The starting design is a nanobody modelled against a largely helical face of the target, a putative Sedlin from Entamoeba. All the structures and binding effects described here come from computation, not measurement.

Target sequence: MQNTYFVIIGSNDRLLYEYPKESAMKYASDNEYVLNQFVILSALDFIEEKKKTTPKMYFKSIDVYGSHHLSAFVTSGNIKFVLMSTSKTDDTKGFFTAVYEDYVKIILNPFYELQTPIESEGLNTHIKQLLKQYKLE

Starting nanobody: EVQLVESGGGLVQPGGSLTLSCAASGFTFSDYDMAWYRQAPGKKRELVAAITLLGRTVYMDSVKGRFTISRDNAKNSVYLQMNSLRAEDTAVYYCARAGRGRLEIDSWGQGTLVTVSS

A model of the two together, with the target as the first chain:
Amino acid sequence: MQNTYFVIIGSNDRLLYEYPKESAMKYASDNEYVLNQFVILSALDFIEEKKKTTPKMYFKSIDVYGSHHLSAFVTSGNIKFVLMSTSKTDDTKGFFTAVYEDYVKIILNPFYELQTPIESEGLNTHIKQLLKQYKLE
Amino acid sequence: EVQLVESGGGLVQPGGSLTLSCAASGFTFSDYDMAWYRQAPGKKRELVAAITLLGRTVYMDSVKGRFTISRDNAKNSVYLQMNSLRAEDTAVYYCARAGRGRLEIDSWGQGTLVTVSS
């Protein structure tokens, strides 16, 4: 079981980033992987509906699945940051803010093609550090 | 009373196609995520595909590209289009109702048998 799963979803609903990567995940079966994907997709449904009624960018608790809590941060450009974690910390907004700063640095790189998968060892390392810092691991 | 009634199973040759249907009643269908599970003899029941309220879908890897889950909220129905069937797809297929985002199944149909054999 993964304690924490984090994704960045593009404005076209394409997966831009995931941590940990699928290849690094230890699933007992294909069903556990499909479950993680389904939980994320259900969160996207929630975000899509909520955007019709609120300008809020941060959603502290959009769903609870077993011991996991889901939260999200959505930019005005419809980039979605979604975190699934067993942690009950209230400081998820700080985590999203820090990751967003990393994301902005990535999209300002003229060699990065917007709305494509992000391949960055630096981001992987920093996400790991941030998860520890905000007690989300 | 919540009822999920599957139909469309049968005997089919390898490479063939079947469409499974699940008629739902006794609840507000559009409020629930839906899934198809299957159970082969001697095996655990496994998730095949799921569909959210707004129609987003997931599939197990072994059926990706061959199976398509869909829903019709006006007909209170969920479907599984199965193409390029293989012997390992032989199982009883179950329609399942799930809470949003959880795949916490709280209702099952009785199942429909799919046999893929020459």
């Amino acid at each position: 079981m993964q304690n924490t799963y984090f994704v960045i979803i593009g404005s076209n609903d394409r997966l831009l980033y995931e941590y940990p990567k699928e290849s690094a995940m230890k699933y007992a079966s294909d069903n556990e992987y499909v479950l993680n994907q389904f939980v994320i997709l259900s969160a996207l449904d929630f975000i899509e509906e909520k955007k019709k009624t609120t300008p809020k960018m941060y959603f502290k608790s959009i769903d609870v699945y077993g011991s996991h809590h889901l939260s999200a941060f959505v930019t005005s450009g419809n980039i979605k940051f979604v975190l699934m974690s067993t942690s009950k910390t209230d400081d998820t907004k700080g985590f999203f803010t820090a990751v967003y700063e990393d994301y902005v640095k990535i999209i300002l790189n003229p060699f990065y093609e917007l709305q494509t998968p992000i391949e960055s060892e630096g981001l992987n390392t920093h996400i790991k550090q941030l998860l520890k810092q905000y007690k989300l691991e | 009373e919540v009822q999920l009634v599957e139909s469309g199973g049968g005997l089919v040759q390898p490479g063939g196609s079947l469409t499974l249907s699940c008629a739902a009643s006794g609840f507000t269908f559009s409020d629930y995520d839906m899934a198809w599970y299957r159970q082969a003899p001697g095996k655990k029941r496994e998730l095949v595909a799921a569909i959210t309220l707004l129609g987003r879908t997931v599939y197990m890897d072994s059926v990706k590209g061959r199976f398509t889950i869909s829903r019709d909220n006006a007909k209170n129905s969920v479907y599984l289009q199965m193409n390029s069937l293989r012997a390992e797809d032989t199982a009883v297929y179950y329609c399942a109702r799930a809470g949003r985002g959880r795949l916490e199944i709280d209702s099952w149909g009785q199942g429909t048998l799919v046999t893929v054999s020459s």

Numbering runs sequentially along each chain. The binder's D33 (CDR1), A50, T52 and V58 (CDR2), and L103 (CDR3) gather around target F38. Binder R56 forms salt bridges with target D13, D45 and E48, while framework L47 rests against target V34.

The first variant, A98R, changes a CDR3 alanine that has no lasting contact with the target. Incorporating it is predicted to boost affinity. The arginine reaches target F38 and hydrogen-bonds to target S42, which probably outweighs the contacts lost by binder R102 and L103. A98R is carried forward.

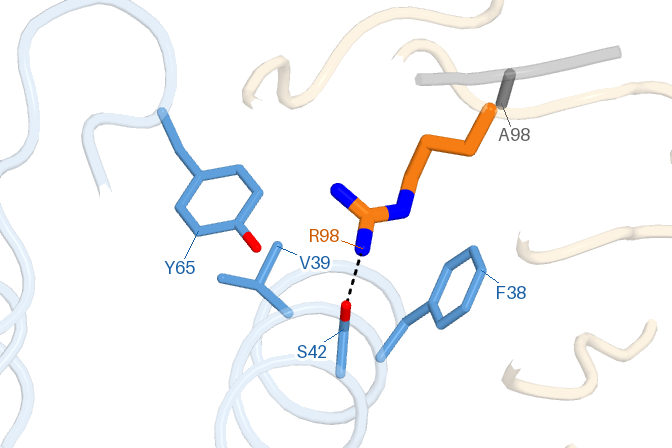
A98R beside target F38, V39, S42 and Y65, with the old side chain in gray, the new one in orange and target residues in blue. The close-ups each come from a single predicted structure, whose polar contacts are dashed; the text counts only contacts that most of the models share.

L54V alters a CDR2 leucine that touches target D45 and E48 and hydrogen-bonds to D45 through its backbone. Modelled engagement is reduced relative to the best design so far. Valine still touches D45, but the backbone bonds from binder positions 53 and 54 disappear, perhaps because a side chain branched so near the backbone shifts the loop. L54 stays.

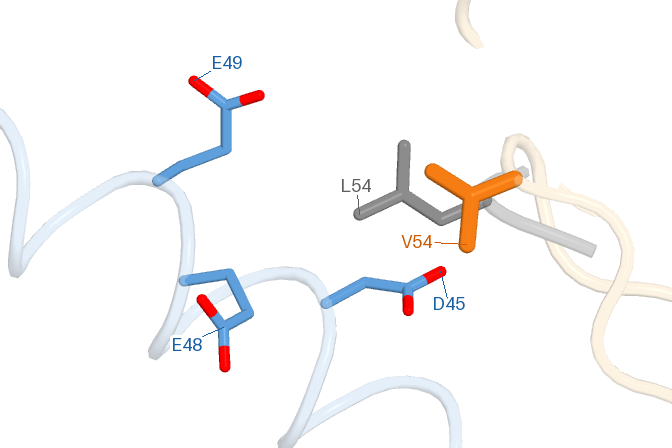
L54V beside target D45, E48 and E49.

L103R replaces a CDR3 leucine that now lies against target V39 and Y65. Once it is made, the predicted interaction is strengthened. The arginine has no steady partner, so direct contacts do not explain the gain, although a positive charge may suit this acidic surface. L103R is kept.

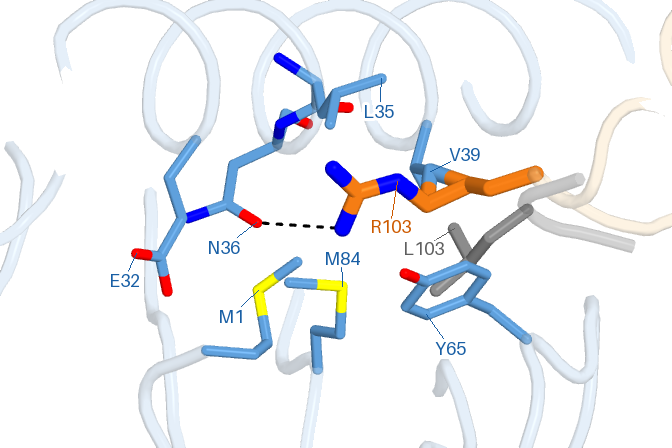
L103R with nearby target residues, including L35, V39 and Y65.

T52R changes the CDR2 threonine that nestles among target F38, L41 and S42 and hydrogen-bonds to target D45. With it in place, the binder is predicted to fall far short of the best design so far. No reliable pose emerges, and a plausible reason is that arginine cannot fit this enclosed site. T52 stays.

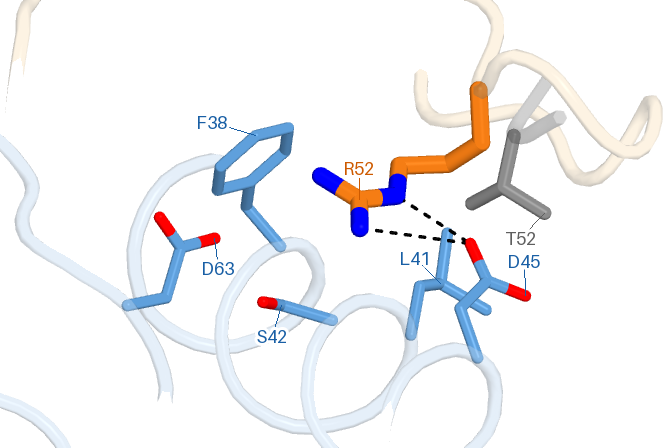
T52R with target F38, L41, S42, D45 and D63.

L53I+G101R changes a CDR2 leucine whose backbone bonds to target D45 and a CDR3 glycine that grazes target D63 and V64. The pair would seem to leave computed affinity higher. I53 keeps the backbone bond and R101 finds no regular partner, but binder R103 gains a salt bridge to target D63, a hydrogen bond to target S42 and contact with target F46. A better-seated CDR3 may be responsible, though neither mutation can be credited alone. Both are carried forward.

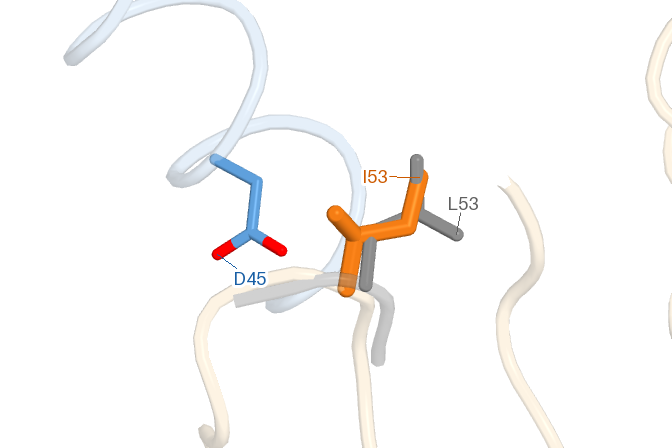
L53I beside target D45.

I105F replaces a CDR3 isoleucine that makes no sustained contact. Incorporating it is expected to raise affinity. The new ring lies against target L35 and F38, and binder V58 gains contact with target Q37. Covering the hydrophobic patch apparently more than repays binder R98 leaving target F38 and binder R103 losing its bond to target S42. I105F joins the design.

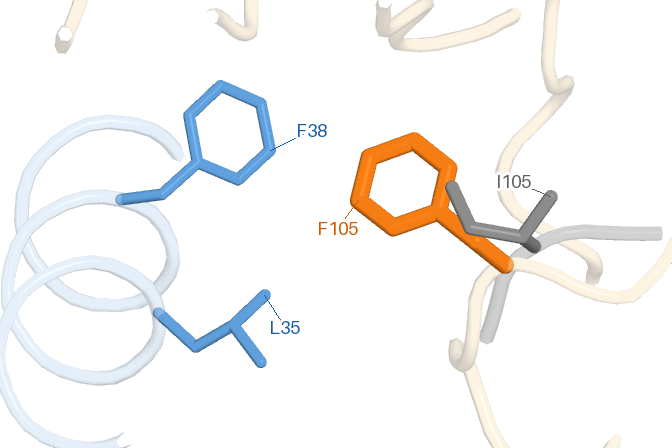
I105F beside target L35 and F38.

D33Y changes the CDR1 aspartate that touches target F38, hydrogen-bonds to target S42 and sits near the like charge of target D45. Predicted engagement is greatly reduced. Tyrosine touches F38 and S42 without the hydrogen bond, and the bonds from binder R98 to target S42 and binder R102 to target G66 also vanish. The bulky ring probably disrupts a polar network worth more than the relief of charge repulsion. D33 stays.

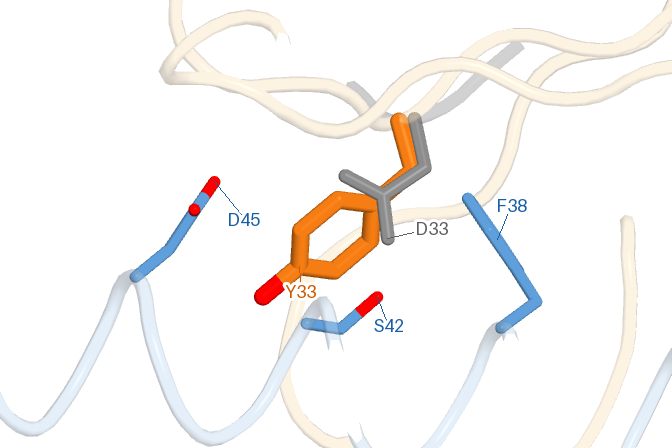
D33Y beside target F38, S42 and D45.

V58K alters a CDR2 valine resting on target V34, Q37, F38 and L41. Once it is made, the modelled interaction is about as strong as in the best design so far. Lysine keeps these contacts except V34, presumably because its hydrocarbon stem can stand in for valine. V58 is retained.

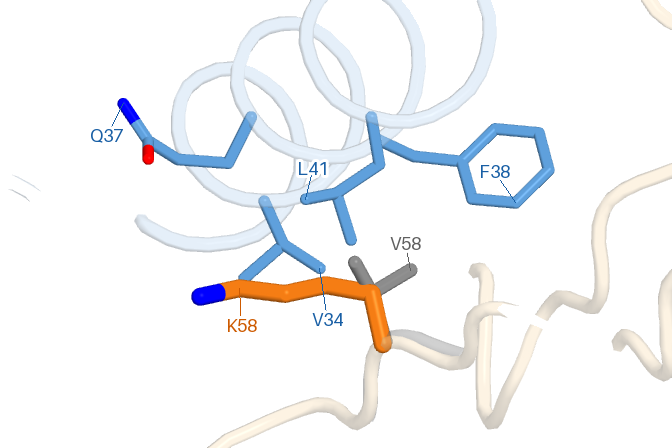
V58K beside target V34, Q37, F38 and L41.

R103S replaces the CDR3 arginine that now forms a salt bridge with target D63 and touches target V64. With serine in place, the binder is predicted to underperform the best design so far. Serine bonds to the backbone of target V64 and G66 and touches target Y65, but these contacts apparently cannot replace the charge pair. R103 stays.

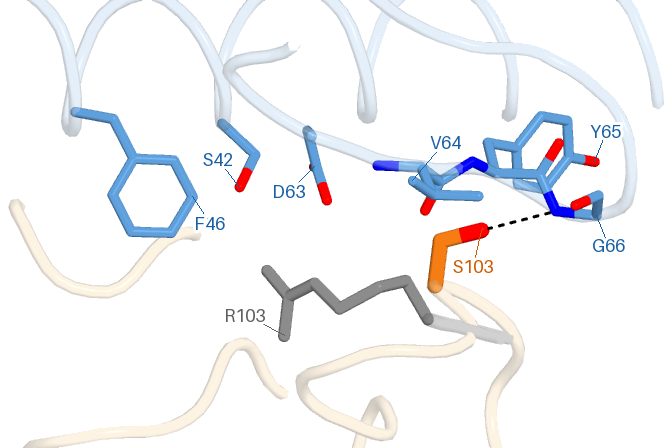
R103S with target S42, F46 and D63 through G66.

T57L changes a CDR2 threonine that only brushes target L41. It would seem to leave predicted affinity about where it was. Leucine makes the same glancing contact, suggesting that this side chain contributes little to the interface. The mutation is not adopted.

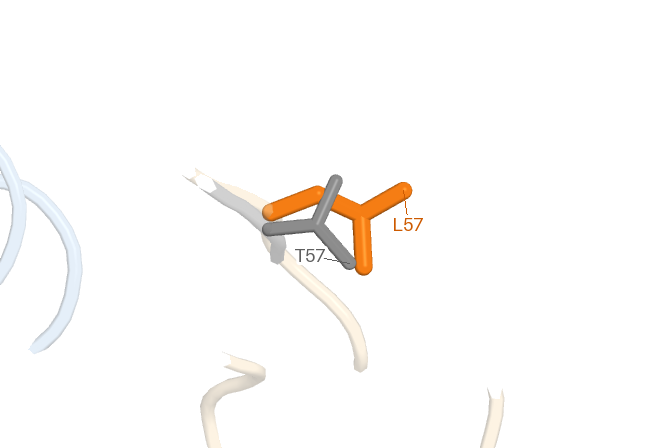
T57L, with no target residue close enough to be drawn.

R56I+Y59L alters the CDR2 arginine that pairs with target D13, D45 and E48 and lies along target L41 and L44, together with a tyrosine that skims target V34. Incorporating both is predicted to reduce affinity sharply. I56 touches only L41, L59 still skims V34, and binder I53 and L54 lose their backbone bonds to D45. The missing salt bridges are the likeliest cause, although neither mutation is tested alone. Both are set aside.

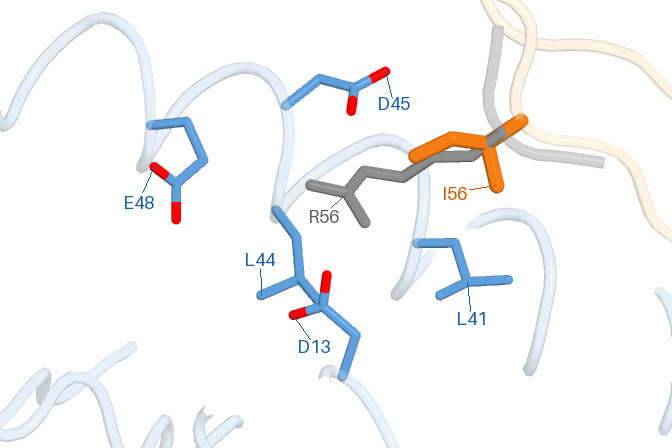
R56I beside target D13, L41, L44, D45 and E48.

F105A removes the CDR3 ring that covers target L35 and F38. Computed engagement is reduced relative to the best design so far. Alanine makes no lasting contact, and the links from binder R102 to target G66 and binder R103 to target D63 are lost. The ring may therefore both bury hydrophobic surface and steady the loop. F105 stays.

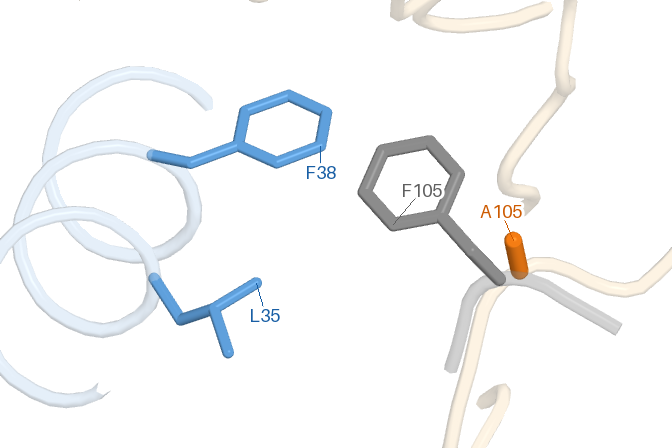
F105A beside target L35 and F38.

R98Y+R103M replaces the CDR3 arginines that pair with target D63. R98 also hydrogen-bonds to target S42 and the backbone of target V64, a residue that R103 touches. Once these mutations are made, the predicted interaction is severely undermined. The binder can no longer be placed with confidence, so the new contacts are unknown. Loss of positive charge near D63 is a reasonable explanation, but each mutation's share is unclear. Both arginines stay.

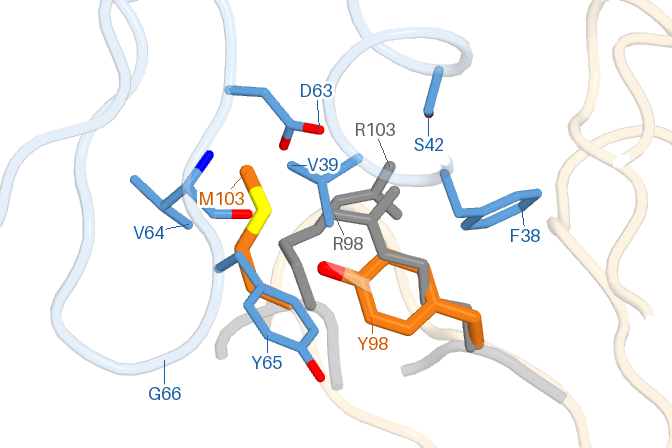
R98Y+R103M laid onto the earlier design's pose, with target F38, V39, S42 and D63 through G66.

R103H exchanges the arginine that pairs with target D63 and touches target V64 for histidine. With it in place, the binder is expected to trail the best design so far. Histidine hydrogen-bonds to D63 and the V64 backbone, while binder R98 loses its own bond to V64. Since histidine is mostly uncharged at neutral pH, this suggests, as serine did, that charge matters more here than added hydrogen bonds. R103 is retained.

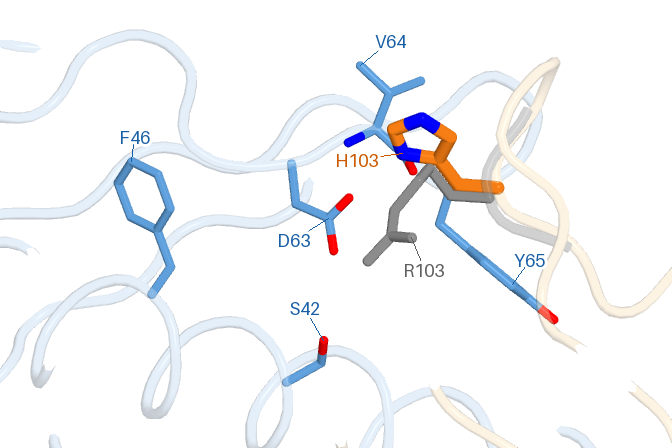
R103H with target S42, F46, D63, V64 and Y65.

A50M enlarges a CDR2 alanine that sits against target F38. It would seem to leave modelled affinity lower. Methionine reaches target V34 and L35 as well, and binder M60 gains contacts, but binder L47 loses its backbone bond to target N31 and its contact with V34. The extra bulk probably nudges the framework out of position. A50 stays.

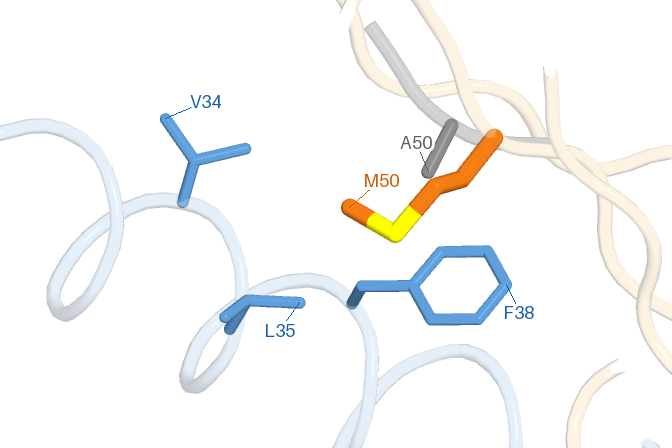
A50M beside target V34, L35 and F38.

R102W changes a CDR3 arginine that lies against target G66 and shares a backbone-to-backbone hydrogen bond with it. Incorporating it is predicted to cut affinity greatly. Tryptophan settles on target V64 instead, binder R98 and R103 lose their hold on that residue, and the salt bridge from R103 to target D63 breaks. The large ring appears to displace its neighbors. R102 stays.

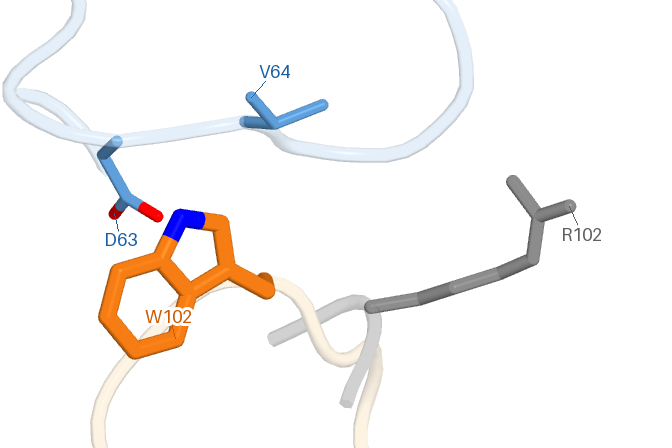
R102W near target D63 and V64, with the old binder laid onto the new pose.

R102W+E104H combines the same mutation beside target G66 with a change to the CDR3 glutamate touching target Y65 and G66. Predicted engagement falls far below that of the best design so far. H104 keeps the glutamate's contacts, while W102 again occupies target V64, with the same losses for its neighbors. The tryptophan is probably enough to explain the result, and E104H offers no evident rescue. Neither is kept.

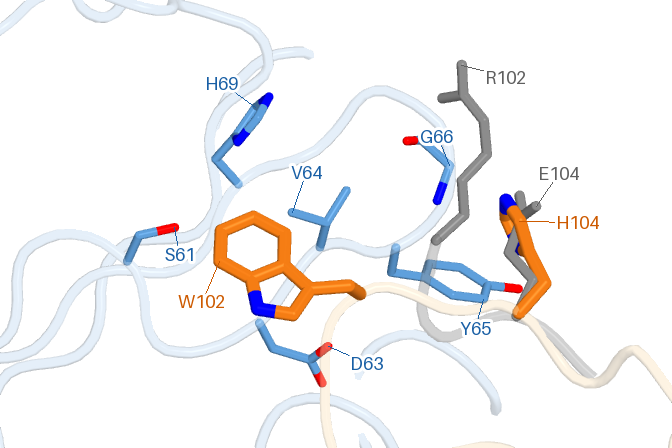
R102W+E104H near target S61, D63 through G66 and H69, with the old binder laid onto the new pose.

L54N replaces the CDR2 leucine that touches target D45 and bonds to it through the backbone. Once it is made, the computed interaction is essentially preserved. Asparagine keeps both the contact and the bond, although binder L47 slips off target V34. Like leucine and unlike valine, it branches farther from the backbone, so shape may matter more here than hydrophobicity. L54 is retained.

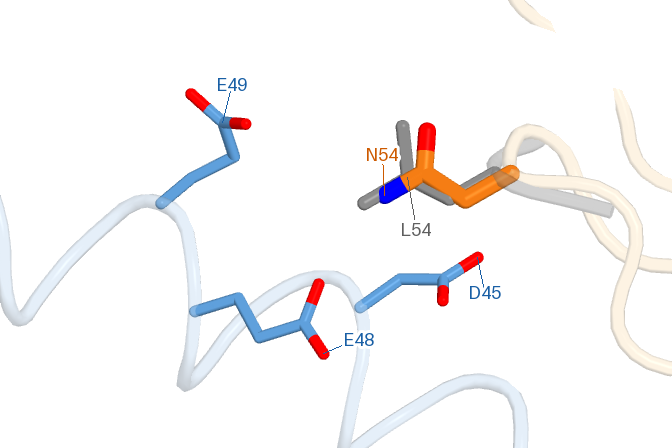
L54N beside target D45, E48 and E49.

The best design overall carries L53I+A98R+G101R+L103R+I105F. It is predicted to bind far better than the starting design, and its interface is modelled with confidence.

Final nanobody: EVQLVESGGGLVQPGGSLTLSCAASGFTFSDYDMAWYRQAPGKKRELVAAITILGRTVYMDSVKGRFTISRDNAKNSVYLQMNSLRAEDTAVYYCARRGRRRREFDSWGQGTLVTVSS

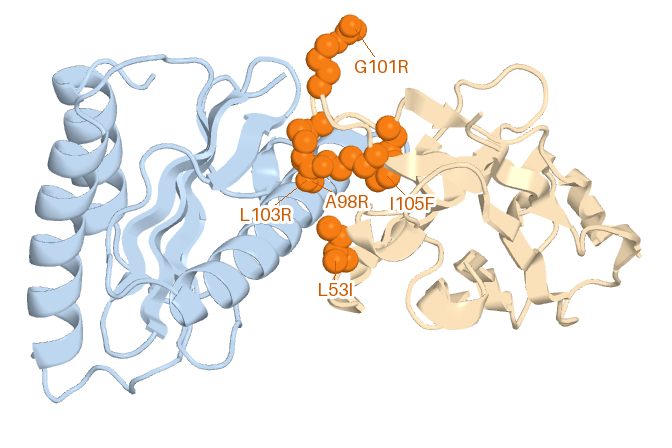
The whole final complex, with the target in pale blue, the binder in pale orange and the side chains that differ from the start as orange spheres.

Taken together, the predictions favor a binder that covers the hydrophobic surface around target F38 and brings positive charge to the acidic residues nearby. The covering calls for small side chains at binder A50 and T52, a large hydrophobic one such as phenylalanine at 105, and some hydrocarbon at 58, where valine and lysine both serve. Charge is best supplied by arginines, with binder R56 facing target D13, D45 and E48, and binder R98 and R103 facing target D63. Hydrogen bonds complete the fit: binder D33 and R98 to target S42, the backbone of binder 53 and 54 to target D45, and the backbone of binder R102 to target G66.

The predictions tolerate leucine at binder position 57 and asparagine at 54. They disfavor bulkier side chains at 33, 50 and 52, tryptophan at 102, valine at 54, alanine at 105, and variants that swap the salt-bridging arginines for neutral residues, even when the replacement makes new contacts of its own.